The target is a peptidase from Pseudomonas, possibly a single domain of it: MSLKKPNQQLRRDLKAIASNLEESCIDLGKLSEKLSDADAIALMGLVGTLYEEADRLVSYADEVKAGQINRNKPE

The starting antibody Fv, numbered sequentially along each chain, is: VH: QVQLVQSGAEVKKPGSSVKVSCKASGYNLMVSVISWVRQAPGQGLEWIGGIIFMIGIPNYNAKFQGRVTITVDKSTTTAYMELSSLRSEDTAVYFCARSPVVPSPNNKYVWGQGTTVTVSS VL: DIQMTQSPSSLSASVGDRVTITCKASQSIGNNLAWYQQKPGKAPKFLIYAASNRESGVPDRFSGSGSGTDFTLTISSLQPEDFATYFCQQDDVLTLTFGQGTKLEIK

Folding the sequences together gives this model.
Amino acid sequence: MSLKKPNQQLRRDLKAIASNLEESCIDLGKLSEKLSDADAIALMGLVGTLYEEADRLVSYADEVKAGQINRNKPE
Amino acid sequence: QVQLVQSGAEVKKPGSSVKVSCKASGYNLMVSVISWVRQAPGQGLEWIGGIIFMIGIPNYNAKFQGRVTITVDKSTTTAYMELSSLRSEDTAVYFCARSPVVPSPNNKYVWGQGTTVTVSS
Amino acid sequence: DIQMTQSPSSLSASVGDRVTITCKASQSIGNNLAWYQQKPGKAPKFLIYAASNRESGVPDRFSGSGSGTDFTLTISSLQPEDFATYFCQQDDVLTLTFGQGTKLEIK
């Protein structure tokens, strides 16, 4: 059974937001080169937290694919 | 499929050095700490040091400071631990382990298979 | 430096028993504590992270609790495959500290 169109779009949106967060994390990691070791380590803690949020969005996208999260009507 | 594969067993003489590799495959190293831990025969686990893979910044157990160097090569996704001035009490199985920088339900904690280092005359 | 002290150092139990292993940190570590299982000749296996969260694939009979300085691993109904050594470990960004281990043996 294929996903209905609103759920296909919801799944794509969740994955796109997760991907944008991951790209931002990569960019922040690159900026660590300008920081002291202590600040770079602290920054990686924040990056880790942001990556965790991206993982959660991917998990929600998987729930949409599995039919556990539904968008019933298009807007 | 997350995996850490370590280099093979080594037999070393006192006063020499050993360099153990830990190749990572199948996961995102952006938010990974690679830690080195050893276990002497019949003993518990002893942390040697760790490194944030993406930024290459290490931290060492004070016991090993001055004898240990931990590095990463991002192009091969490999971490290294080099221990110098070896003594017989350095005989142990050396493990690498991956942990996330921040705990997450989706991240897997994994250990390498271990590398036996024997230091004998 | 943070010290992790486990008790007991060894424990004899029978299949079906409820067992409890404790770990005490020398200062507060919040919930940054993990539990490992290690069988002879094998690498340690993660059981519990962040004090109370089971790793994927870990049976429901394993549970972790505690925060601050006092932590507990509980096995609610011991199985033959659970006889092993158990370690607690403090998890920080770049620092790991292990408890001494608790050897769980067949009675």

All structures and effects on binding here are computed rather than measured, so they may be mistaken.

Does the heavy-chain Asn107Gly mutant gain or lose affinity compared with the starting design? It gains predicted affinity. Neither residue at this CDR-H3 position keeps a contact with the target, but nearby heavy-chain Ser104 acquires a hydrogen bond to target Glu52. Glycine allows backbone shapes that other residues resist, so it may let the loop bring that serine into place. This mutant becomes the template, the best design so far, on which further replacements are made.

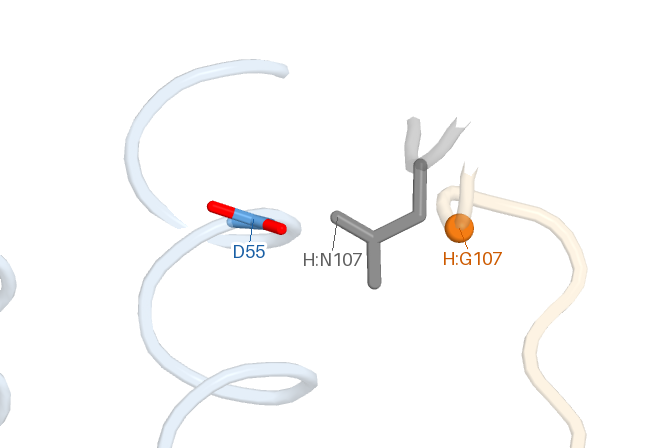
Heavy-chain Asn107Gly is shown near target Asp55, with the old side chain in gray, the new residue in orange and the target in blue. In every panel, a dashed line is a polar contact in that particular model; the text counts only contacts that most of the models share.

What is the likely effect of heavy-chain Ile57Leu/Asn106Arg? Likely no real change in binding. In CDR-H2, Leu57 rests against target Asp37 and Ile41, as isoleucine does. In CDR-H3, Arg106 turns a hydrogen bond with target Glu52 into a salt bridge and reaches target Asp55 and Arg56, although the latter shares its positive charge. Heavy-chain Met54 gains target Ile26, while heavy-chain Asn28 and Ile52 lose target Tyr51 and Ile41, respectively. These gains and costs may cancel, and the template stays.

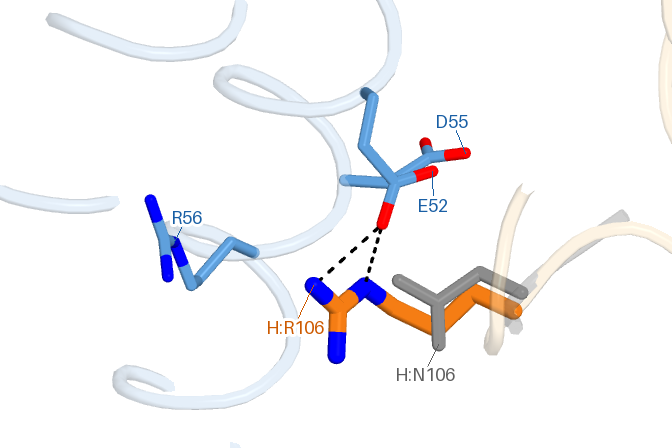
Heavy-chain Asn106Arg is shown with target Glu52, Asp55 and Arg56.

Does heavy-chain Val31Tyr/Asn106Tyr compromise binding relative to the template? Yes, it is predicted to. Tyr31 in CDR-H1 keeps valine's contacts with target Val47 and Tyr51 and adds Cys25, but heavy-chain Asn28 loses its hydrogen bond and packing with target Tyr51, and heavy-chain Met30 leaves target Ile26. Tyr106 gives up the hydrogen bond to target Glu52. Crowding in CDR-H1, the missing polar contact or both could be responsible.

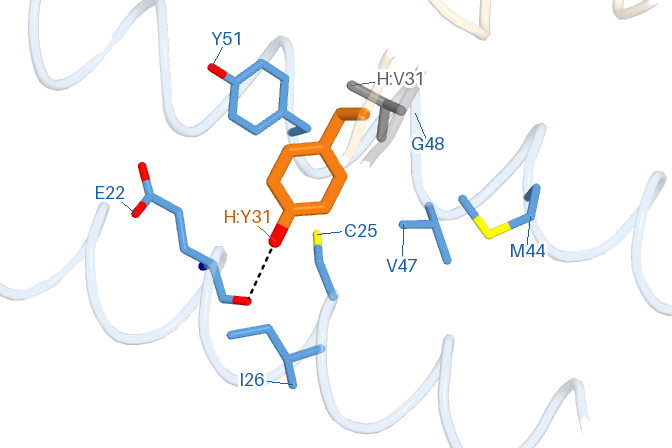
Heavy-chain Val31Tyr is shown among target residues including Cys25, Ile26, Val47 and Tyr51.

Would the light-chain Thr95Leu mutant be expected to bind more weakly than the template, or more strongly? Probably neither; the predictions are roughly equal. This CDR-L3 position makes no lasting contact with either side chain, so the added hydrophobic surface seems to have nothing on the target to cover. Threonine stays.

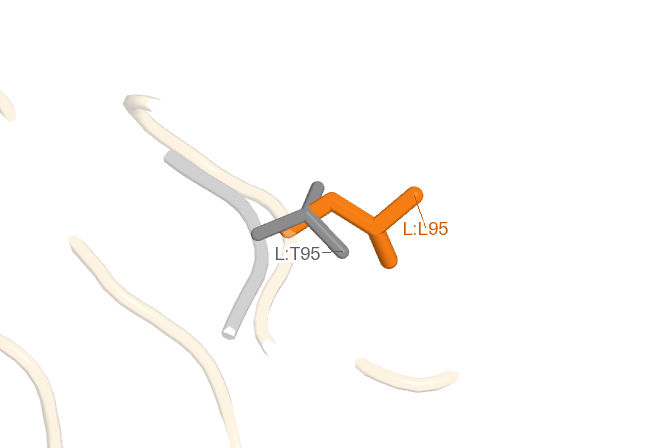
Light-chain Thr95Leu is shown with no target residue near enough to draw.

Is heavy-chain Val31Asn/Asn106Arg worth pursuing? Yes, it is predicted to bind better. Arg106 again forms a salt bridge with target Glu52 and lies along Asp55 and Arg56. Asn31 keeps target Tyr51 but releases Val47. Heavy-chain Met54 now reaches both of those residues and heavy-chain Val101 meets target Gly48, while heavy-chain Asn28 and Met30 lose target Tyr51. Since Arg106 brings no net gain when paired with Leu57, the repacking around Asn31 may matter, but neither replacement is tested alone. Both enter the template.

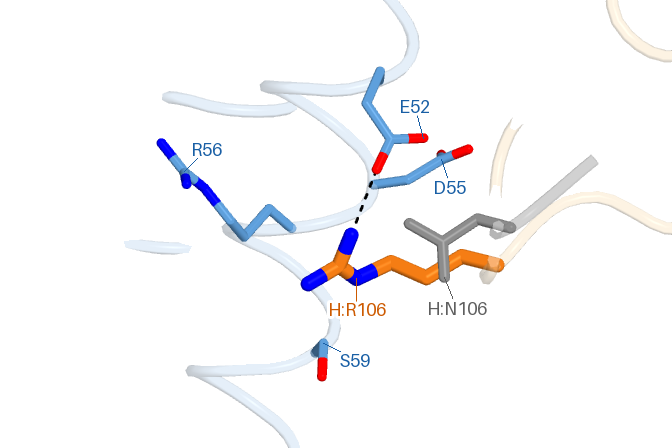
Heavy-chain Asn106Arg is shown with target Glu52, Asp55, Arg56 and Ser59.

Does heavy-chain Ser104Glu/Arg106Lys gain or lose affinity compared with the new template? It loses a great deal of predicted affinity. The mutant cannot be placed reliably on the target, so its contacts are unknown. In the template, both positions engage target Glu52. Glutamate would put a negative charge beside that acid, and lysine, though still positive, lacks arginine's broad hydrogen-bonding group. Either could contribute.

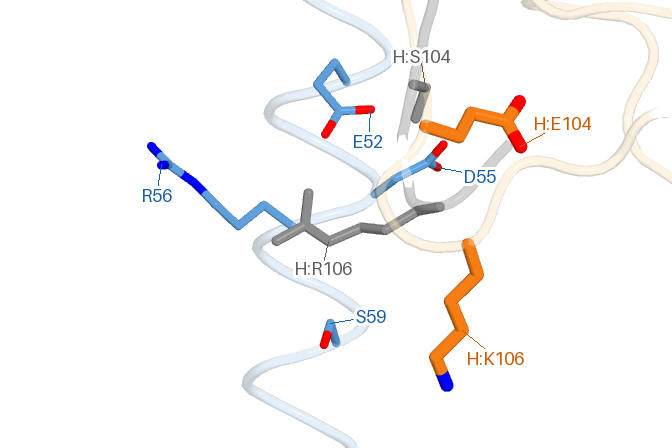
Heavy-chain Ser104Glu/Arg106Lys is laid onto the template's pose beside target Glu52, Asp55, Arg56 and Ser59.

What is the likely effect of heavy-chain Val102Arg? Likely a large loss in binding. Val102 in CDR-H3 lies over target Gly45 and Gly48, where the absence of side chains lets a compact group approach the helix closely. Arginine keeps Gly45 and hydrogen-bonds to target Thr49 but leaves Gly48, and heavy-chain Met54 loses target Gly29, Val47 and Tyr51. New polar contacts, including one from heavy-chain Asn31 to target Glu52, apparently cannot repay the disrupted packing.

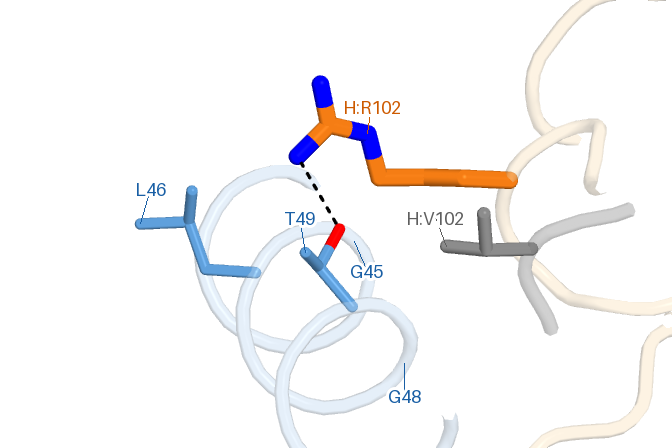
Heavy-chain Val102Arg is shown with target Gly45, Leu46, Gly48 and Thr49.

Does heavy-chain Met54Leu/Val101Ser compromise binding? Yes, severely, according to the prediction. No dependable bound arrangement emerges, leaving only the old contacts to reason from. Met54 in CDR-H2 spans target Ile26, Gly29, Met44, Val47 and Tyr51, and Val101 in CDR-H3 covers target Met44 and Gly48. Branched leucine may fit poorly where flexible methionine threads in, and serine offers little nonpolar surface, but their effects cannot be separated.

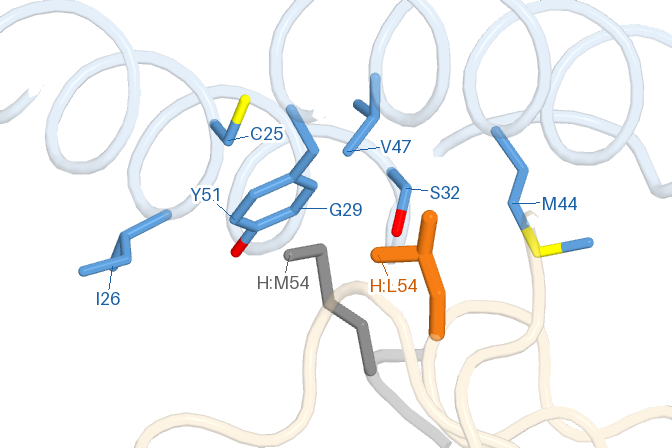
Heavy-chain Met54Leu is shown among target residues including Ile26, Gly29, Met44, Val47 and Tyr51.

Is heavy-chain Asn31Ile/Pro105His predicted to bind more weakly than the template, or more strongly? Much more weakly, most likely. Ile31 still touches target Tyr51, but heavy-chain Met54 loses target Val47 and Tyr51, and heavy-chain Val101 loses target Gly48, undoing the packing that arrives with Val31Asn/Asn106Arg. Pro105 only grazes target Glu52, and histidine finds no stable partner. Removing proline may also loosen CDR-H3, so either replacement could be at fault.

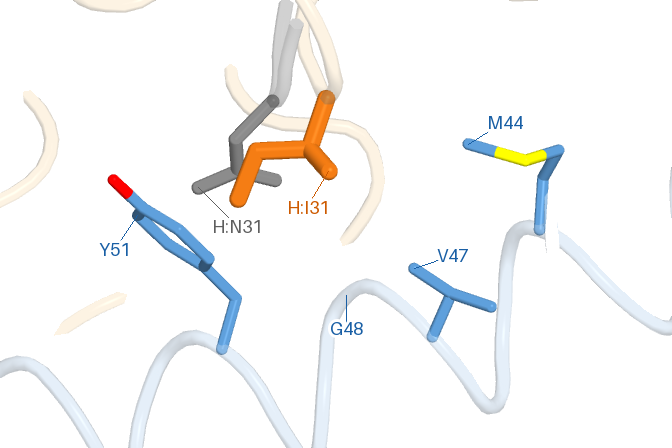
Heavy-chain Asn31Ile is shown with target Met44, Val47, Gly48 and Tyr51.

Is light-chain Leu94Tyr worth pursuing? Not for binding, which is predicted to stay about the same. Both side chains at this CDR-L3 position lean on target Ile41. The ring finds no additional partner, which suggests that leucine already supplies what this spot can use. The template keeps Leu94.

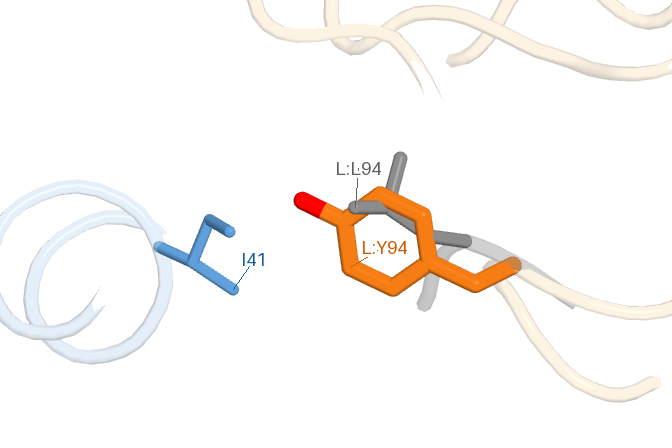
Light-chain Leu94Tyr is shown with target Ile41.

Does heavy-chain Ser104Lys/Pro105Tyr gain or lose affinity? Its computed affinity falls sharply. The mutant has no trustworthy placement on the target. Lysine might seem a natural partner for target Glu52, but it is much longer than the serine that hydrogen-bonds there, and tyrosine removes proline's restraint on the adjoining backbone. A distorted CDR-H3 is a plausible explanation.

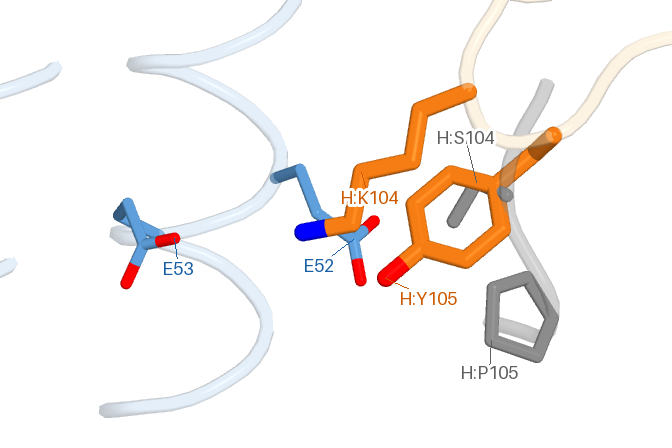
Heavy-chain Ser104Lys/Pro105Tyr is laid onto the template's pose beside target Glu52 and Glu53.

What is the likely effect of heavy-chain Ile57Leu/Ser104Lys? Likely a large loss in binding. Leu57 preserves the contacts with target Asp37 and Ile41, whereas Lys104 abandons target Glu52 and lies against Thr49. Heavy-chain Met54, Ile55 and Arg106 lose target Val47, Ala40 and Asp55, respectively, though light-chain Val93 gains target Ile41. Lysine is the likelier cause, since Leu57 also appears in a neutral mutant, but this remains an inference.

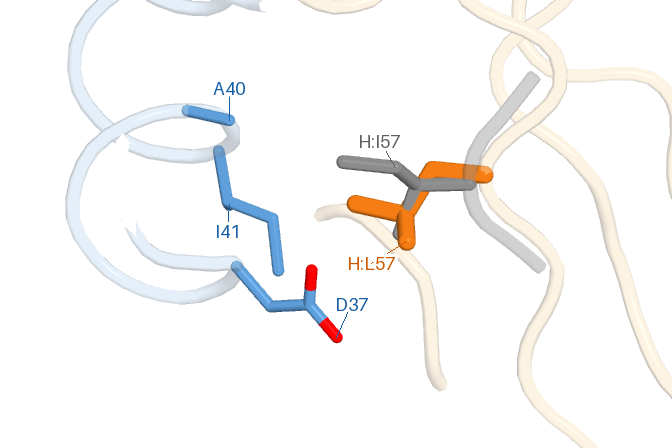
Heavy-chain Ile57Leu is shown with target Asp37, Ala40 and Ile41.

Does heavy-chain Ile57Tyr compromise binding relative to the template? Yes, the predicted loss is large. Tyrosine touches target Asp37 and Ile41 just as isoleucine does, but heavy-chain Ile52 loses its own contact with Ile41. The larger ring may fit awkwardly in this part of CDR-H2, although so modest a change in contacts hardly explains the size of the loss.

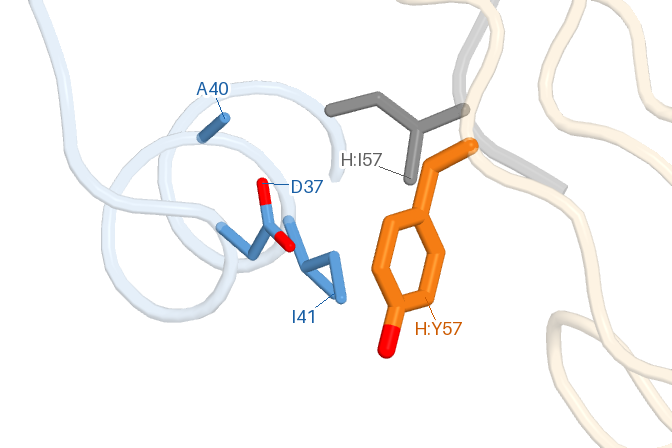
Heavy-chain Ile57Tyr is shown with target Asp37, Ala40 and Ile41.

Would heavy-chain Met30Thr be expected to bind more weakly than the template, or more strongly? More weakly, the prediction suggests. Met30 in CDR-H1 only brushes target Met44 and Tyr51, and threonine settles more firmly against Tyr51. However, heavy-chain Val101 comes away from target Gly48. The local gain may cost a better fit elsewhere, and methionine stays.

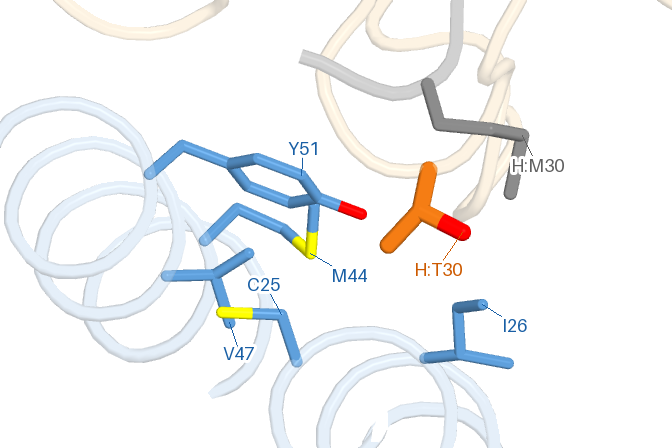
Heavy-chain Met30Thr is shown with target Cys25, Ile26, Met44, Val47 and Tyr51.

Is heavy-chain Asn31Tyr/Val101Asn worth pursuing? No, it is expected to bind far worse. Tyr31 spreads across target Cys25, Met44, Val47 and Tyr51, while heavy-chain Met54 loses the last two, as though the side chains compete for space. Asn101 trades valine's packing against target Met44 and Gly48 for a hydrogen bond to the Met44 backbone, which may not repay the burial of a polar group. Heavy-chain Arg106 also loses target Asp55.

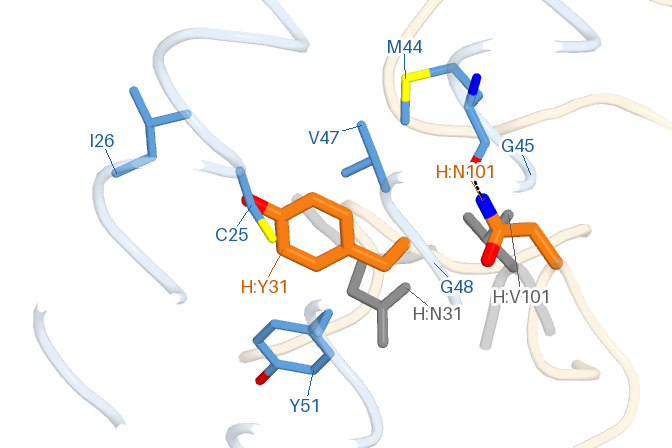
Heavy-chain Asn31Tyr/Val101Asn is shown among target residues including Cys25, Met44, Val47, Gly48 and Tyr51.

Does heavy-chain Ile52Tyr gain or lose affinity compared with the template? It gains predicted affinity. Both residues at this CDR-H2 position sit against target Ile41 and Met44, so no new partner accounts for the result. The broad aromatic ring may simply cover those hydrophobic side chains more fully. Tyr52 joins the template.

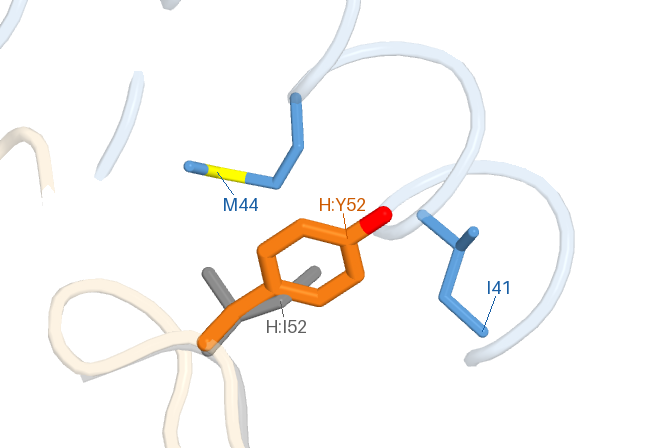
Heavy-chain Ile52Tyr is shown with target Ile41 and Met44.

What is the likely effect of light-chain Val93Phe? Likely no real change in binding. Valine in CDR-L3 makes only glancing contact with target Ile41, and phenylalanine makes none that persists. The position seems too peripheral for the extra bulk to matter, and the replacement is not kept.

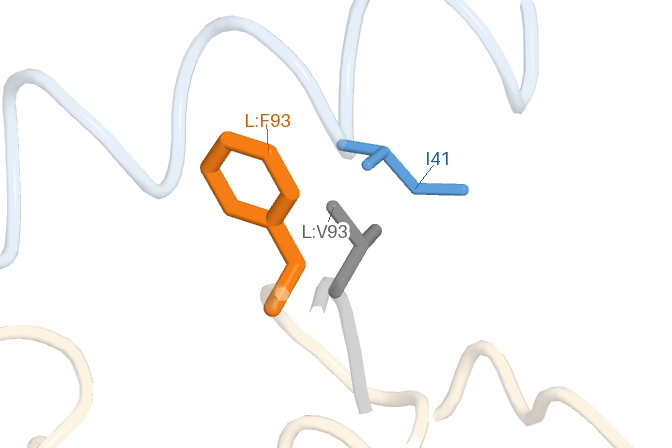
Light-chain Val93Phe is shown with target Ile41.

Does heavy-chain Ile57Tyr compromise binding now that the template carries Tyr52? Yes, predicted binding falls, though by less than on the earlier template. Tyr57 again retains target Asp37 and Ile41, and this time no other contact disappears, so the contacts leave the loss unexplained. The two results together suggest that tyrosine suits this position poorly with either residue at heavy-chain 52. Isoleucine stays.

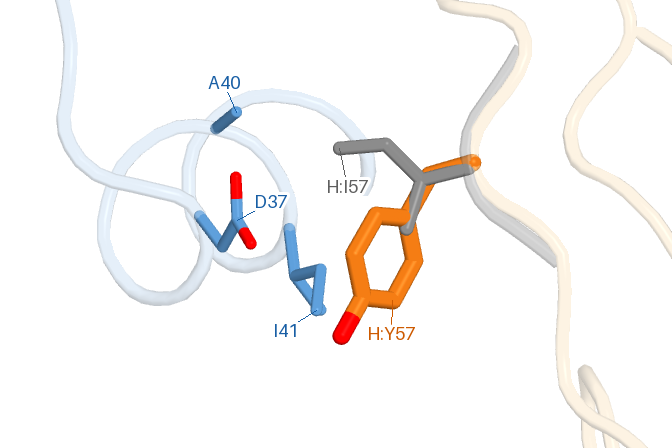
Heavy-chain Ile57Tyr is shown beside target Asp37, Ala40 and Ile41.

The best design overall carries heavy-chain Val31Asn/Ile52Tyr/Asn106Arg/Asn107Gly, has a confidently modelled interface and is predicted to bind far better than the start: VH: QVQLVQSGAEVKKPGSSVKVSCKASGYNLMNSVISWVRQAPGQGLEWIGGIYFMIGIPNYNAKFQGRVTITVDKSTTTAYMELSSLRSEDTAVYFCARSPVVPSPRGKYVWGQGTTVTVSS VL: DIQMTQSPSSLSASVGDRVTITCKASQSIGNNLAWYQQKPGKAPKFLIYAASNRESGVPDRFSGSGSGTDFTLTISSLQPEDFATYFCQQDDVLTLTFGQGTKLEIK

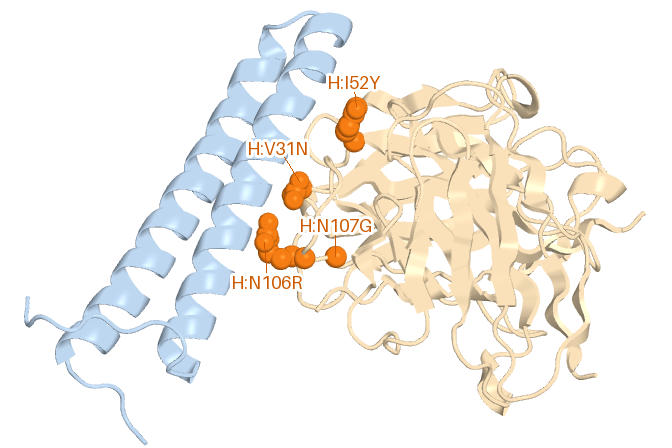
The whole final complex is shown with the target in pale blue, the binder in pale orange and the side chains that differ from the start as orange spheres.

Against this target, the predictions favor a heavy chain that covers a hydrophobic helical surface and engages the acid beside it. In CDR-H2, that means aromatic Tyr52 over target Ile41 and Met44, aliphatic Ile55 and Ile57 around target Ile41, and flexible Met54 reaching between target Ile26, Met44, Val47 and Tyr51. In CDR-H3, compact Val101 and Val102 suit the flat patch at target Gly48, while short Ser104 and positive Arg106 pair with target Glu52, probably helped by Gly107. In CDR-H1, the favored pair is Met30 and Asn31, the latter apparently leaving room for heavy-chain Met54.

The predictions disfavor tyrosine at heavy-chain 57, arginine at 102 and threonine at 30. On the less direct evidence of paired replacements, they also disfavor tyrosine or isoleucine at heavy-chain 31, polar residues at 101 and long charged ones at 104. The light-chain replacements tried make little difference. Throughout, a new contact tends to be a poor trade when it pulls heavy-chain Met54 or Val101 away from the target.